An arginine on a helix of the target, a type II toxin-antitoxin system RelE/ParE family toxin from Maricaulis, serves the starting minibinder twice: it forms a salt bridge and offers a resting place for hydrophobic side chains.

Target sequence: MGRDWRLTPLAEQSLREIARWTIETFGQNQAAAYMNDLIARCSELANGQAFEQNCSQLVDSAMPEDMCFSRCGQHFIVFVRDSDFVTIIEILHARSNLPARLSNLGEK

Starting binder: NPLSPEEEAKVKRLAAEGFAAVESTLDEMKARGASDEEIERAYRRMRDDYARKHGNLSPAELAAYRRHGPVALIMWFVLND

Modelled complex:
Amino acid sequence: MGRDWRLTPLAEQSLREIARWTIETFGQNQAAAYMNDLIARCSELANGQAFEQNCSQLVDSAMPEDMCFSRCGQHFIVFVRDSDFVTIIEILHARSNLPARLSNLGEK
Amino acid sequence: NPLSPEEEAKVKRLAAEGFAAVESTLDEMKARGASDEEIERAYRRMRDDYARKHGNLSPAELAAYRRHGPVALIMWFVLND
Repeated sequence: MGRDWRLTPLAEQSLREIARWTIETFGQNQAAAYMNDLIARCSELANGQAFEQNCSQLVDSAMPEDMCFSRCGQHFIVFVRDSDFVTIIEILHARSNLPARLSNLGEK
Repeated sequence: NPLSPEEEAKVKRLAAEGFAAVESTLDEMKARGASDEEIERAYRRMRDDYARKHGNLSPAELAAYRRHGPVALIMWFVLND
């Protein structure tokens, strides 16, 4: 049985902001395609079919050991995995200060 | 198990038709002040009802159909903000 996946409220808000920006910048069709790519990656991560890296490789030992990220397009999908679920914690722009952003997520 | 190109096209078409069929209901819910959570729950129910009524989807096709749901709804929220 493959894992299911779900979004936190923070990740949902980030997806709305990504959709807004991409619609304004590239139009609805390109925005929909990009958003579909992000959602498909979530499914791939839940099924163990996508490349992922442990966040502890980028930040100090304050990070939860199970927090990971995967790059999709211009964003990093940050998530945790347990036996039943992949929980998408946040979706961050690739040009953000990733170590700082990850450290803040680890405190929460 | 990736879908064939034909299966993917069927699923995308059905997802677009399903969203169009329920969009006026979402508009009405927003106009009367329904919360985003209420709208999301109603959308998910209507999305699945549409697939059951109008689609003959395999389990793999249904999973793919449901993946289009979050995108369609997020886009609707942004466009109606």

That arginine is target R16, and the binder meets the site mainly through its third helix. All structures and outcomes here are computed, with a prediction rather than an experiment deciding each comparison. Every substitution is made in the binder and judged against the reference, the best design so far.

## Round 1

Binder D36 pairs with target R16, V71 touches target M35, N36 and I39, and M75 touches target I23, Q28, A31 and A32. What does D36E+V71L+M75H do?

Result: The variant ranks far worse, with no reliable pose. Polar histidine may suit its largely nonpolar patch poorly, but no substitution is isolated.

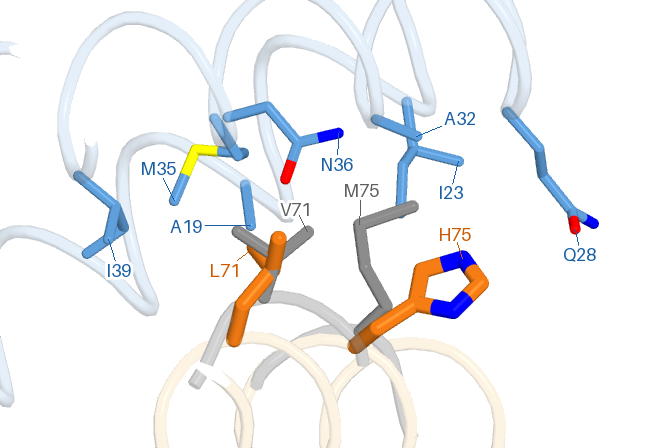
V71L and M75H near target I23, M35 and I39, with old side chains gray, new ones orange and target residues blue. In every panel, a dashed line is a polar contact in that particular model; the description keeps to bonds found in a majority of the models.

## Round 2

Binder R67 grazes target I39 and S43, V78 meets target R16, R20 and I23, and L79 meets target I23 and Q28. How does R67E+V78I+L79F fare?

Result: Predicted affinity falls sharply, and the binder's placement becomes uncertain. The reversed charge or the added bulk could be responsible.

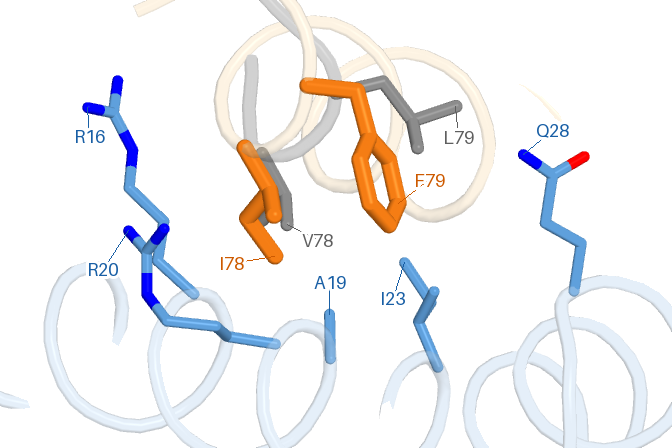
V78I and L79F near target R20, I23 and Q28, with the variant superimposed on the earlier pose.

## Round 3

Binder I74 lies against target L15, R16 and M35, while binder V78 and L79 share target I23. What follows from I74L+V78T+L79V?

Result: The calculation strongly disfavors it and finds no dependable arrangement. Reshaping three neighboring hydrophobic residues may spoil their joint fit.

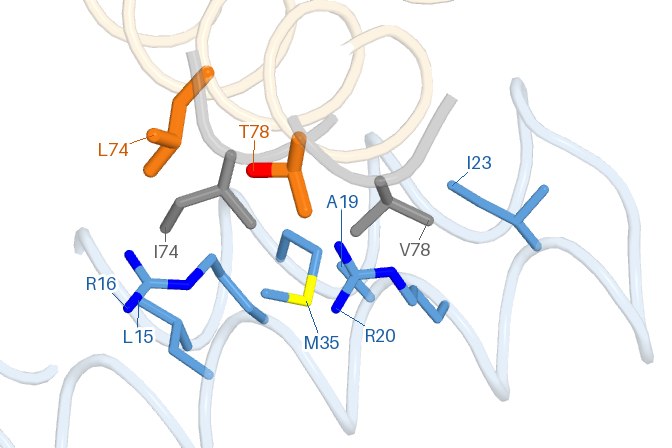
I74L and V78T beside target L15, R16 and I23.

## Round 4

Binder M75 and V78 both contact target I23, and V78 also reaches target R16 and R20. What about M75L+V78E?

Result: It ranks far worse and cannot be placed reliably. Despite the nearby arginines, glutamate may be a poor replacement for nonpolar packing.

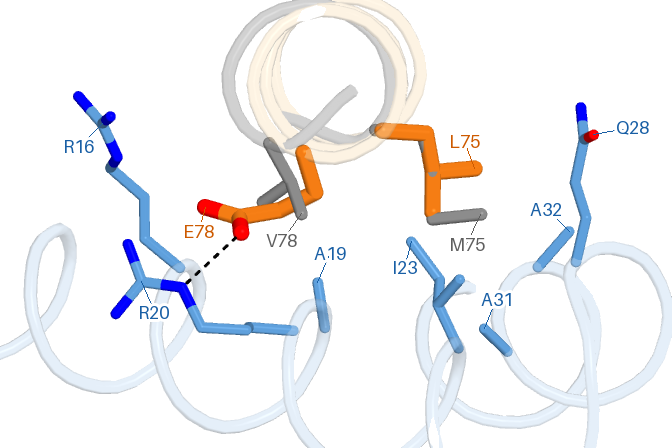
M75L and V78E near target R16, R20 and I23.

## Round 5

Binder D36 and D81 form salt bridges with target R16 and R20, respectively, and binder P70 skims target I39. How does D36E+P70F+D81E compare?

Result: Predicted affinity rises greatly, and this becomes the reference. Both bridges persist, and F70 packs against target L7, L15 and I39. Binder R67 gains a hydrogen bond to target N36 and contact with A40, while binder I74 loosens from target L15. Covering the hydrophobic patch plausibly helps, though the longer acids may contribute.

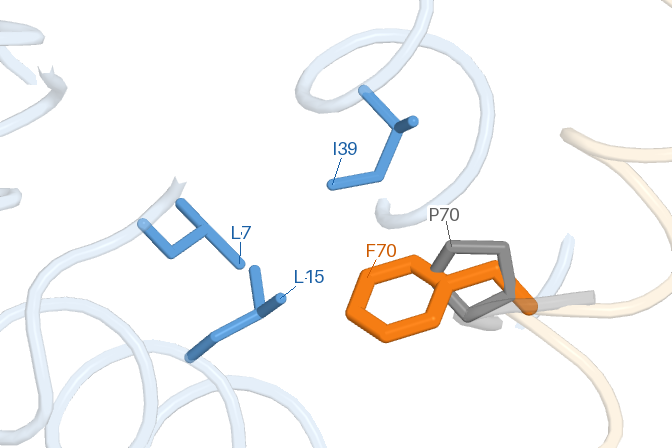
P70F beside target L7, L15 and I39.

## Round 6

Binder G69 has no consistent target contact, while M75 touches target I23, Q28, A31 and A32. What does G69A+M75L change?

Result: It ranks about the same, so the reference stays. A69 also lacks a steady partner, and L75 keeps target I23 and A32, which may be enough.

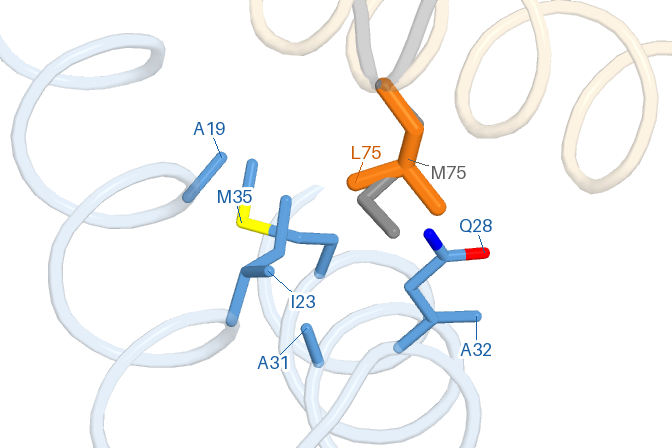
M75L near target I23, Q28 and A32.

## Round 7

Binder V71 touches target A32, M35, N36 and I39, F77 rests on target R16, and E81 pairs with target R20. Where does V71L+F77L+E81D rank?

Result: Far worse. L71 loses target A32 and L77 only brushes target R16, though D81 keeps the bridge. Binder R67 also loses its hydrogen bond. Looser packing in several places may add up.

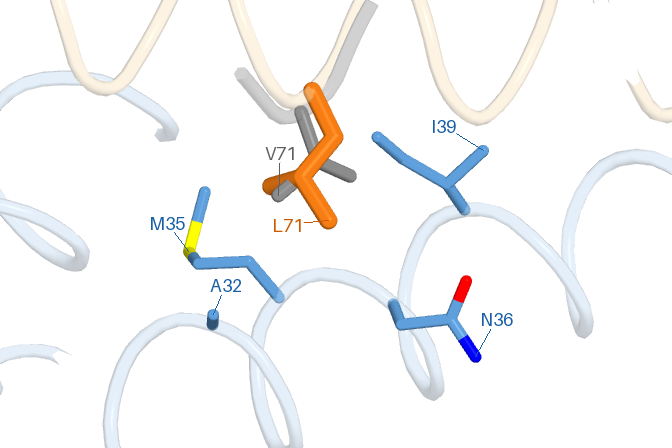
V71L beside target A32, M35, N36 and I39.

## Round 8

Binder R67 hydrogen-bonds to target N36 and touches I39 and A40, while binder E81 bridges to target R20. What happens with R67L+E81A?

Result: Predicted affinity falls. L67 settles against target W5 and I39, and A81 has no lasting contact. The new packing apparently cannot repay the lost polar interactions.

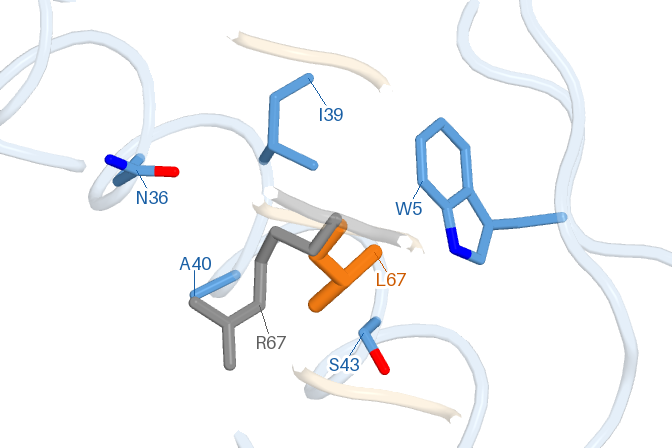
R67L near target W5, N36 and I39.

## Round 9

Binder E36 pairs with target R16, and F70 covers target L7, L15 and I39. How does E36K+F70D fare?

Result: The calculation disfavors it. K36 bridges to target E12 but sits near positive R16, and D70 leaves the hydrophobic patch. Both repulsion and lost packing are plausible costs.

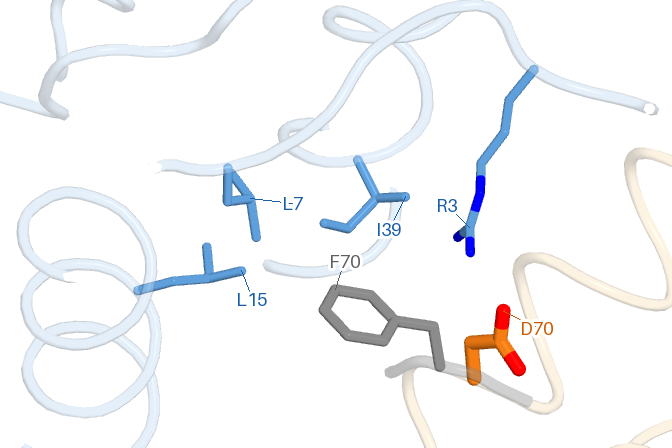
F70D near target L7, L15 and I39.

## Round 10

Binder H68 brushes target N36, L79 meets target I23 and Q28, and E81 pairs with target R20. What does H68I+L79Q+E81Y do?

Result: It ranks worse. The new residues merely graze target N36, Q28 and R20, respectively. Losing the leucine's packing and the salt bridge probably matters.

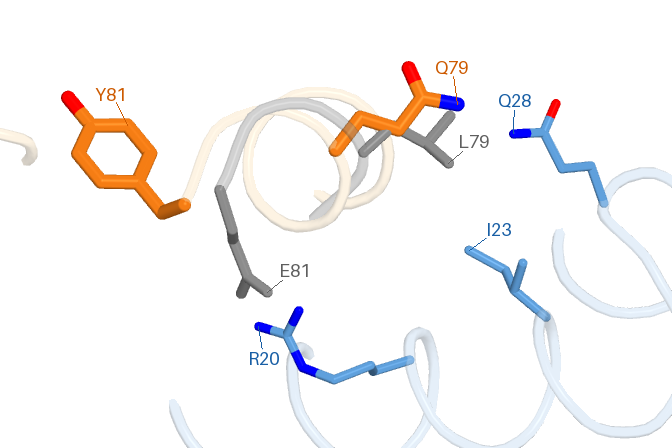
L79Q and E81Y beside target R20, I23 and Q28.

## Round 11

Binder R67 bonds to target N36, F70 covers target L7, L15 and I39, and L79 meets target I23 and Q28. What about R67S+F70R+L79A?

Result: Predicted affinity falls steeply. R70 retains only target L7, while S67 and A79 make glancing contacts. The helix seems to lose support at both ends of its contact face.

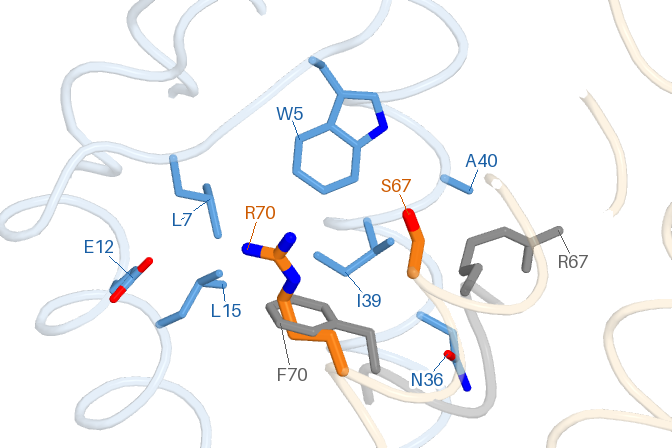
F70R and R67S near target L7, N36 and I39.

## Round 12

Binder R67 bonds to target N36, I74 lightly touches target E12, L15, R16, A19 and M35, and F77 lies on target R16. How does R67L+I74Q+F77D compare?

Result: It is strongly disfavored by the calculation. The pose shifts, L67 meets target W5 and I39, and D77 bridges to target R16 while binder E36 loses that bridge. Binder F70 trades target I39 for E12. The new interactions may come at the expense of better ones.

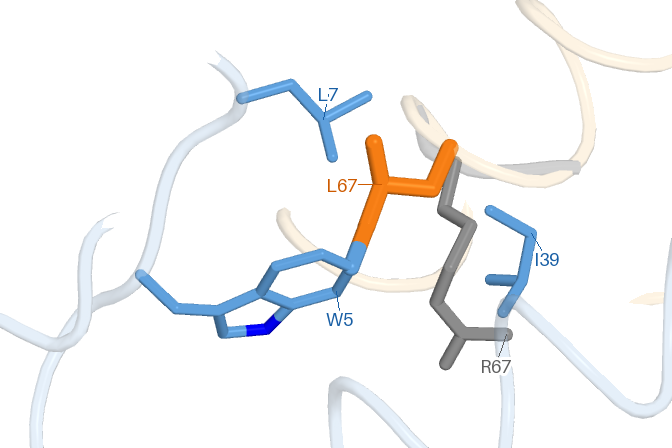
R67L near target W5, L7 and I39, with the old binder superimposed on the new pose.

## Round 13

Binder E36 pairs with target R16, F70 covers the patch around target L7, and V78 touches target R16 and R20. What follows from E36Q+F70V+V78M?

Result: The design ranks far worse. No trustworthy pose emerges, so contacts cannot distinguish the effects of a lost charge, a lost ring and a longer side chain.

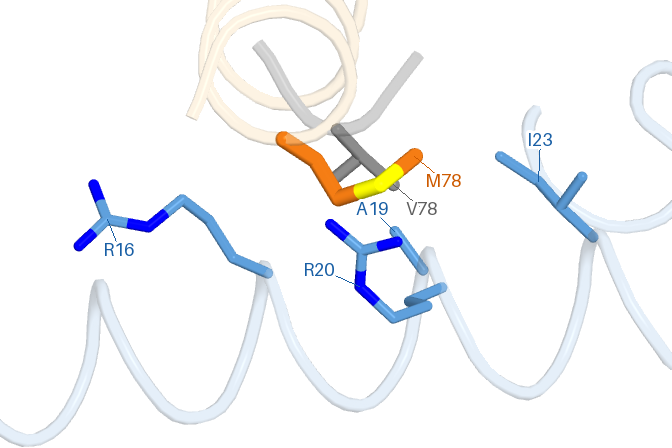
V78M beside target R16, R20 and I23.

## Round 14

Binder H68 grazes target N36, and M75 touches target I23, Q28, A31 and A32. Where does H68R+M75L rank?

Result: Better, making it the new reference. R68 packs against target N36, L75 holds target I23 and A32, and binder R67 moves its hydrogen bond to target S43. Since G69A+M75L changed little, H68R is the likelier contributor, though it is never tested alone.

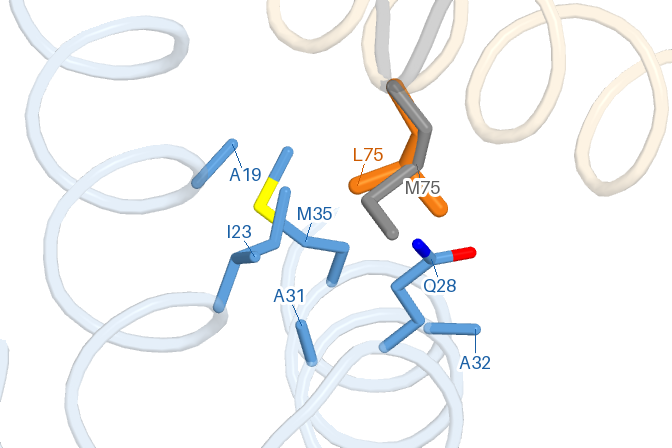
M75L beside target I23, A31 and A32.

## Round 15

Binder E36 bridges to target R16, and I74 sits loosely among target E12, L15, R16, A19 and M35. What does E36D+I74A do?

Result: Predicted affinity falls sharply. D36 keeps the bridge, but A74 has no steady contact, and binder V78 loses its packing on target R16. Isoleucine may fill useful space despite its light contacts, and the shorter acid may also cost something.

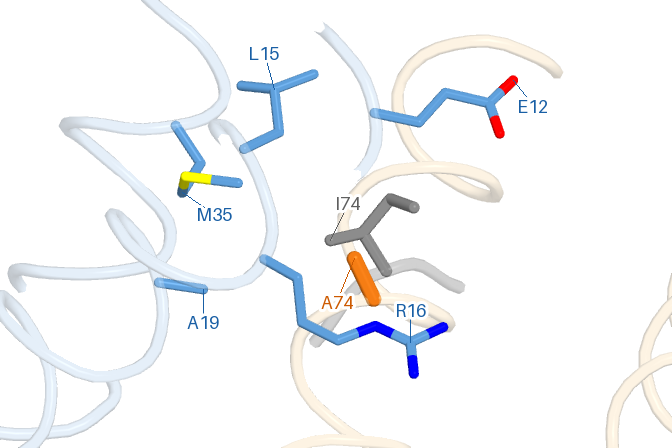
I74A near target L15, R16, A19 and M35.

## Round 16

Binder R67 touches target I39 and hydrogen-bonds to S43, while binder I74 skims the surface around target L15. How does R67M+I74W fare?

Result: The calculation heavily disfavors it, leaving the pose unresolved. Methionine cannot replace arginine's hydrogen bond, and tryptophan may be too large.

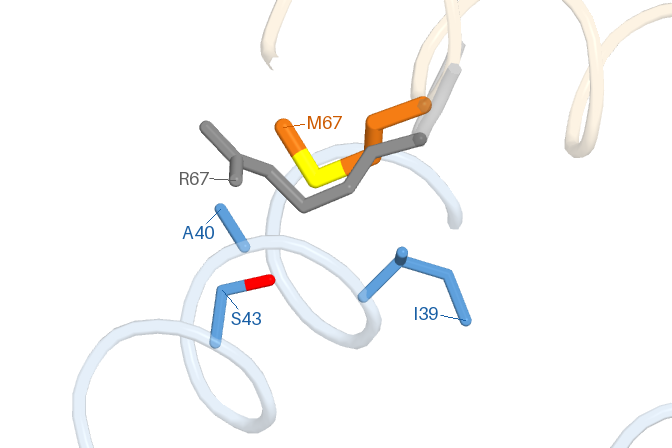
R67M near target I39, A40 and S43.

## Round 17

Binder V78 rests against target R16 and R20, and E81 pairs with target R20. What happens with V78I+E81D?

Result: It ranks worse. I78 adds target I23 and D81 keeps the bridge, but binder F77 no longer packs against target R16. Extra bulk or the shorter acid may nudge the helix end.

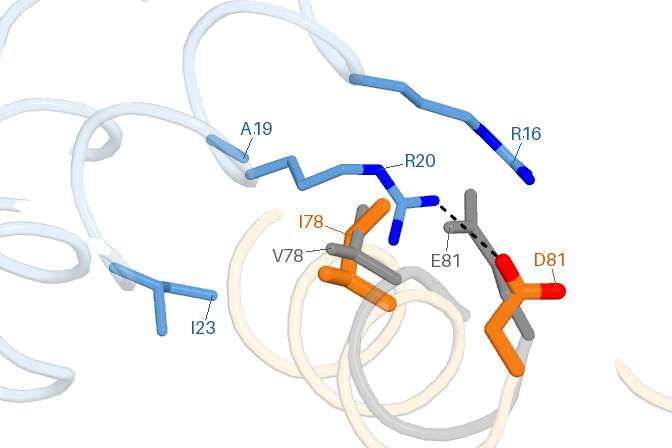
V78I and E81D beside target R16, R20 and I23.

## Round 18

Binder E36 and F77 both engage target R16, and F70 covers target L7, L15 and I39. How does E36W+F70Y+F77T compare?

Result: Predicted affinity falls a long way. W36 touches target E12 with no salt bridge, Y70 trades target L15 for W5, and T77 only grazes target E12 and R16. A looser hold on that arginine is a likely cause.

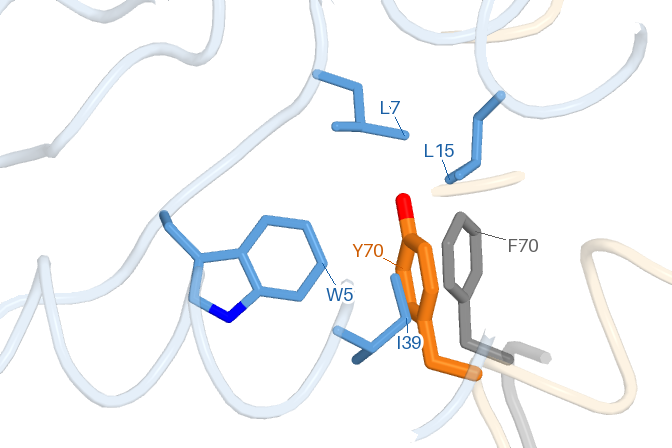
F70Y near target W5, L7, L15 and I39.

## What the target wants

The best design comes from round 14. It carries D36E+H68R+P70F+M75L+D81E and ranks far better than the start, with a confidently predicted interface.

Final binder: NPLSPEEEAKVKRLAAEGFAAVESTLDEMKARGASEEEIERAYRRMRDDYARKHGNLSPAELAAYRRRGFVALILWFVLNE

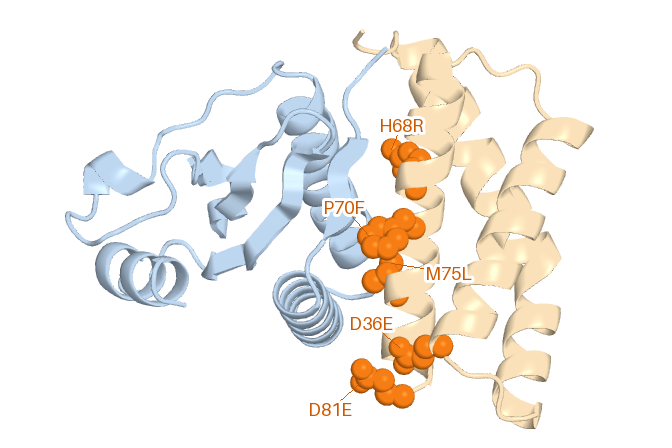
The final complex, with the target pale blue, the binder pale orange and side chains that differ from the start as orange spheres.

The predictions favor a hydrophobic helix face on the binder: phenylalanine at 70 over target L7, L15 and I39, compact valines at 71 and 78, isoleucine at 74, and leucine at 79 beside target I23. Either leucine or methionine suits 75.

Around that face, they favor glutamates at binder 36 and 81 for target R16 and R20, with binder F77 also resting on R16. Arginines at binder 67 and 68 reach target S43 and N36.

The calculation disfavors combinations that remove those salt bridges, put polar groups on the hydrophobic face, or resize binder positions 71, 74 and 78. Because every round combines substitutions, these preferences for single positions remain inferences.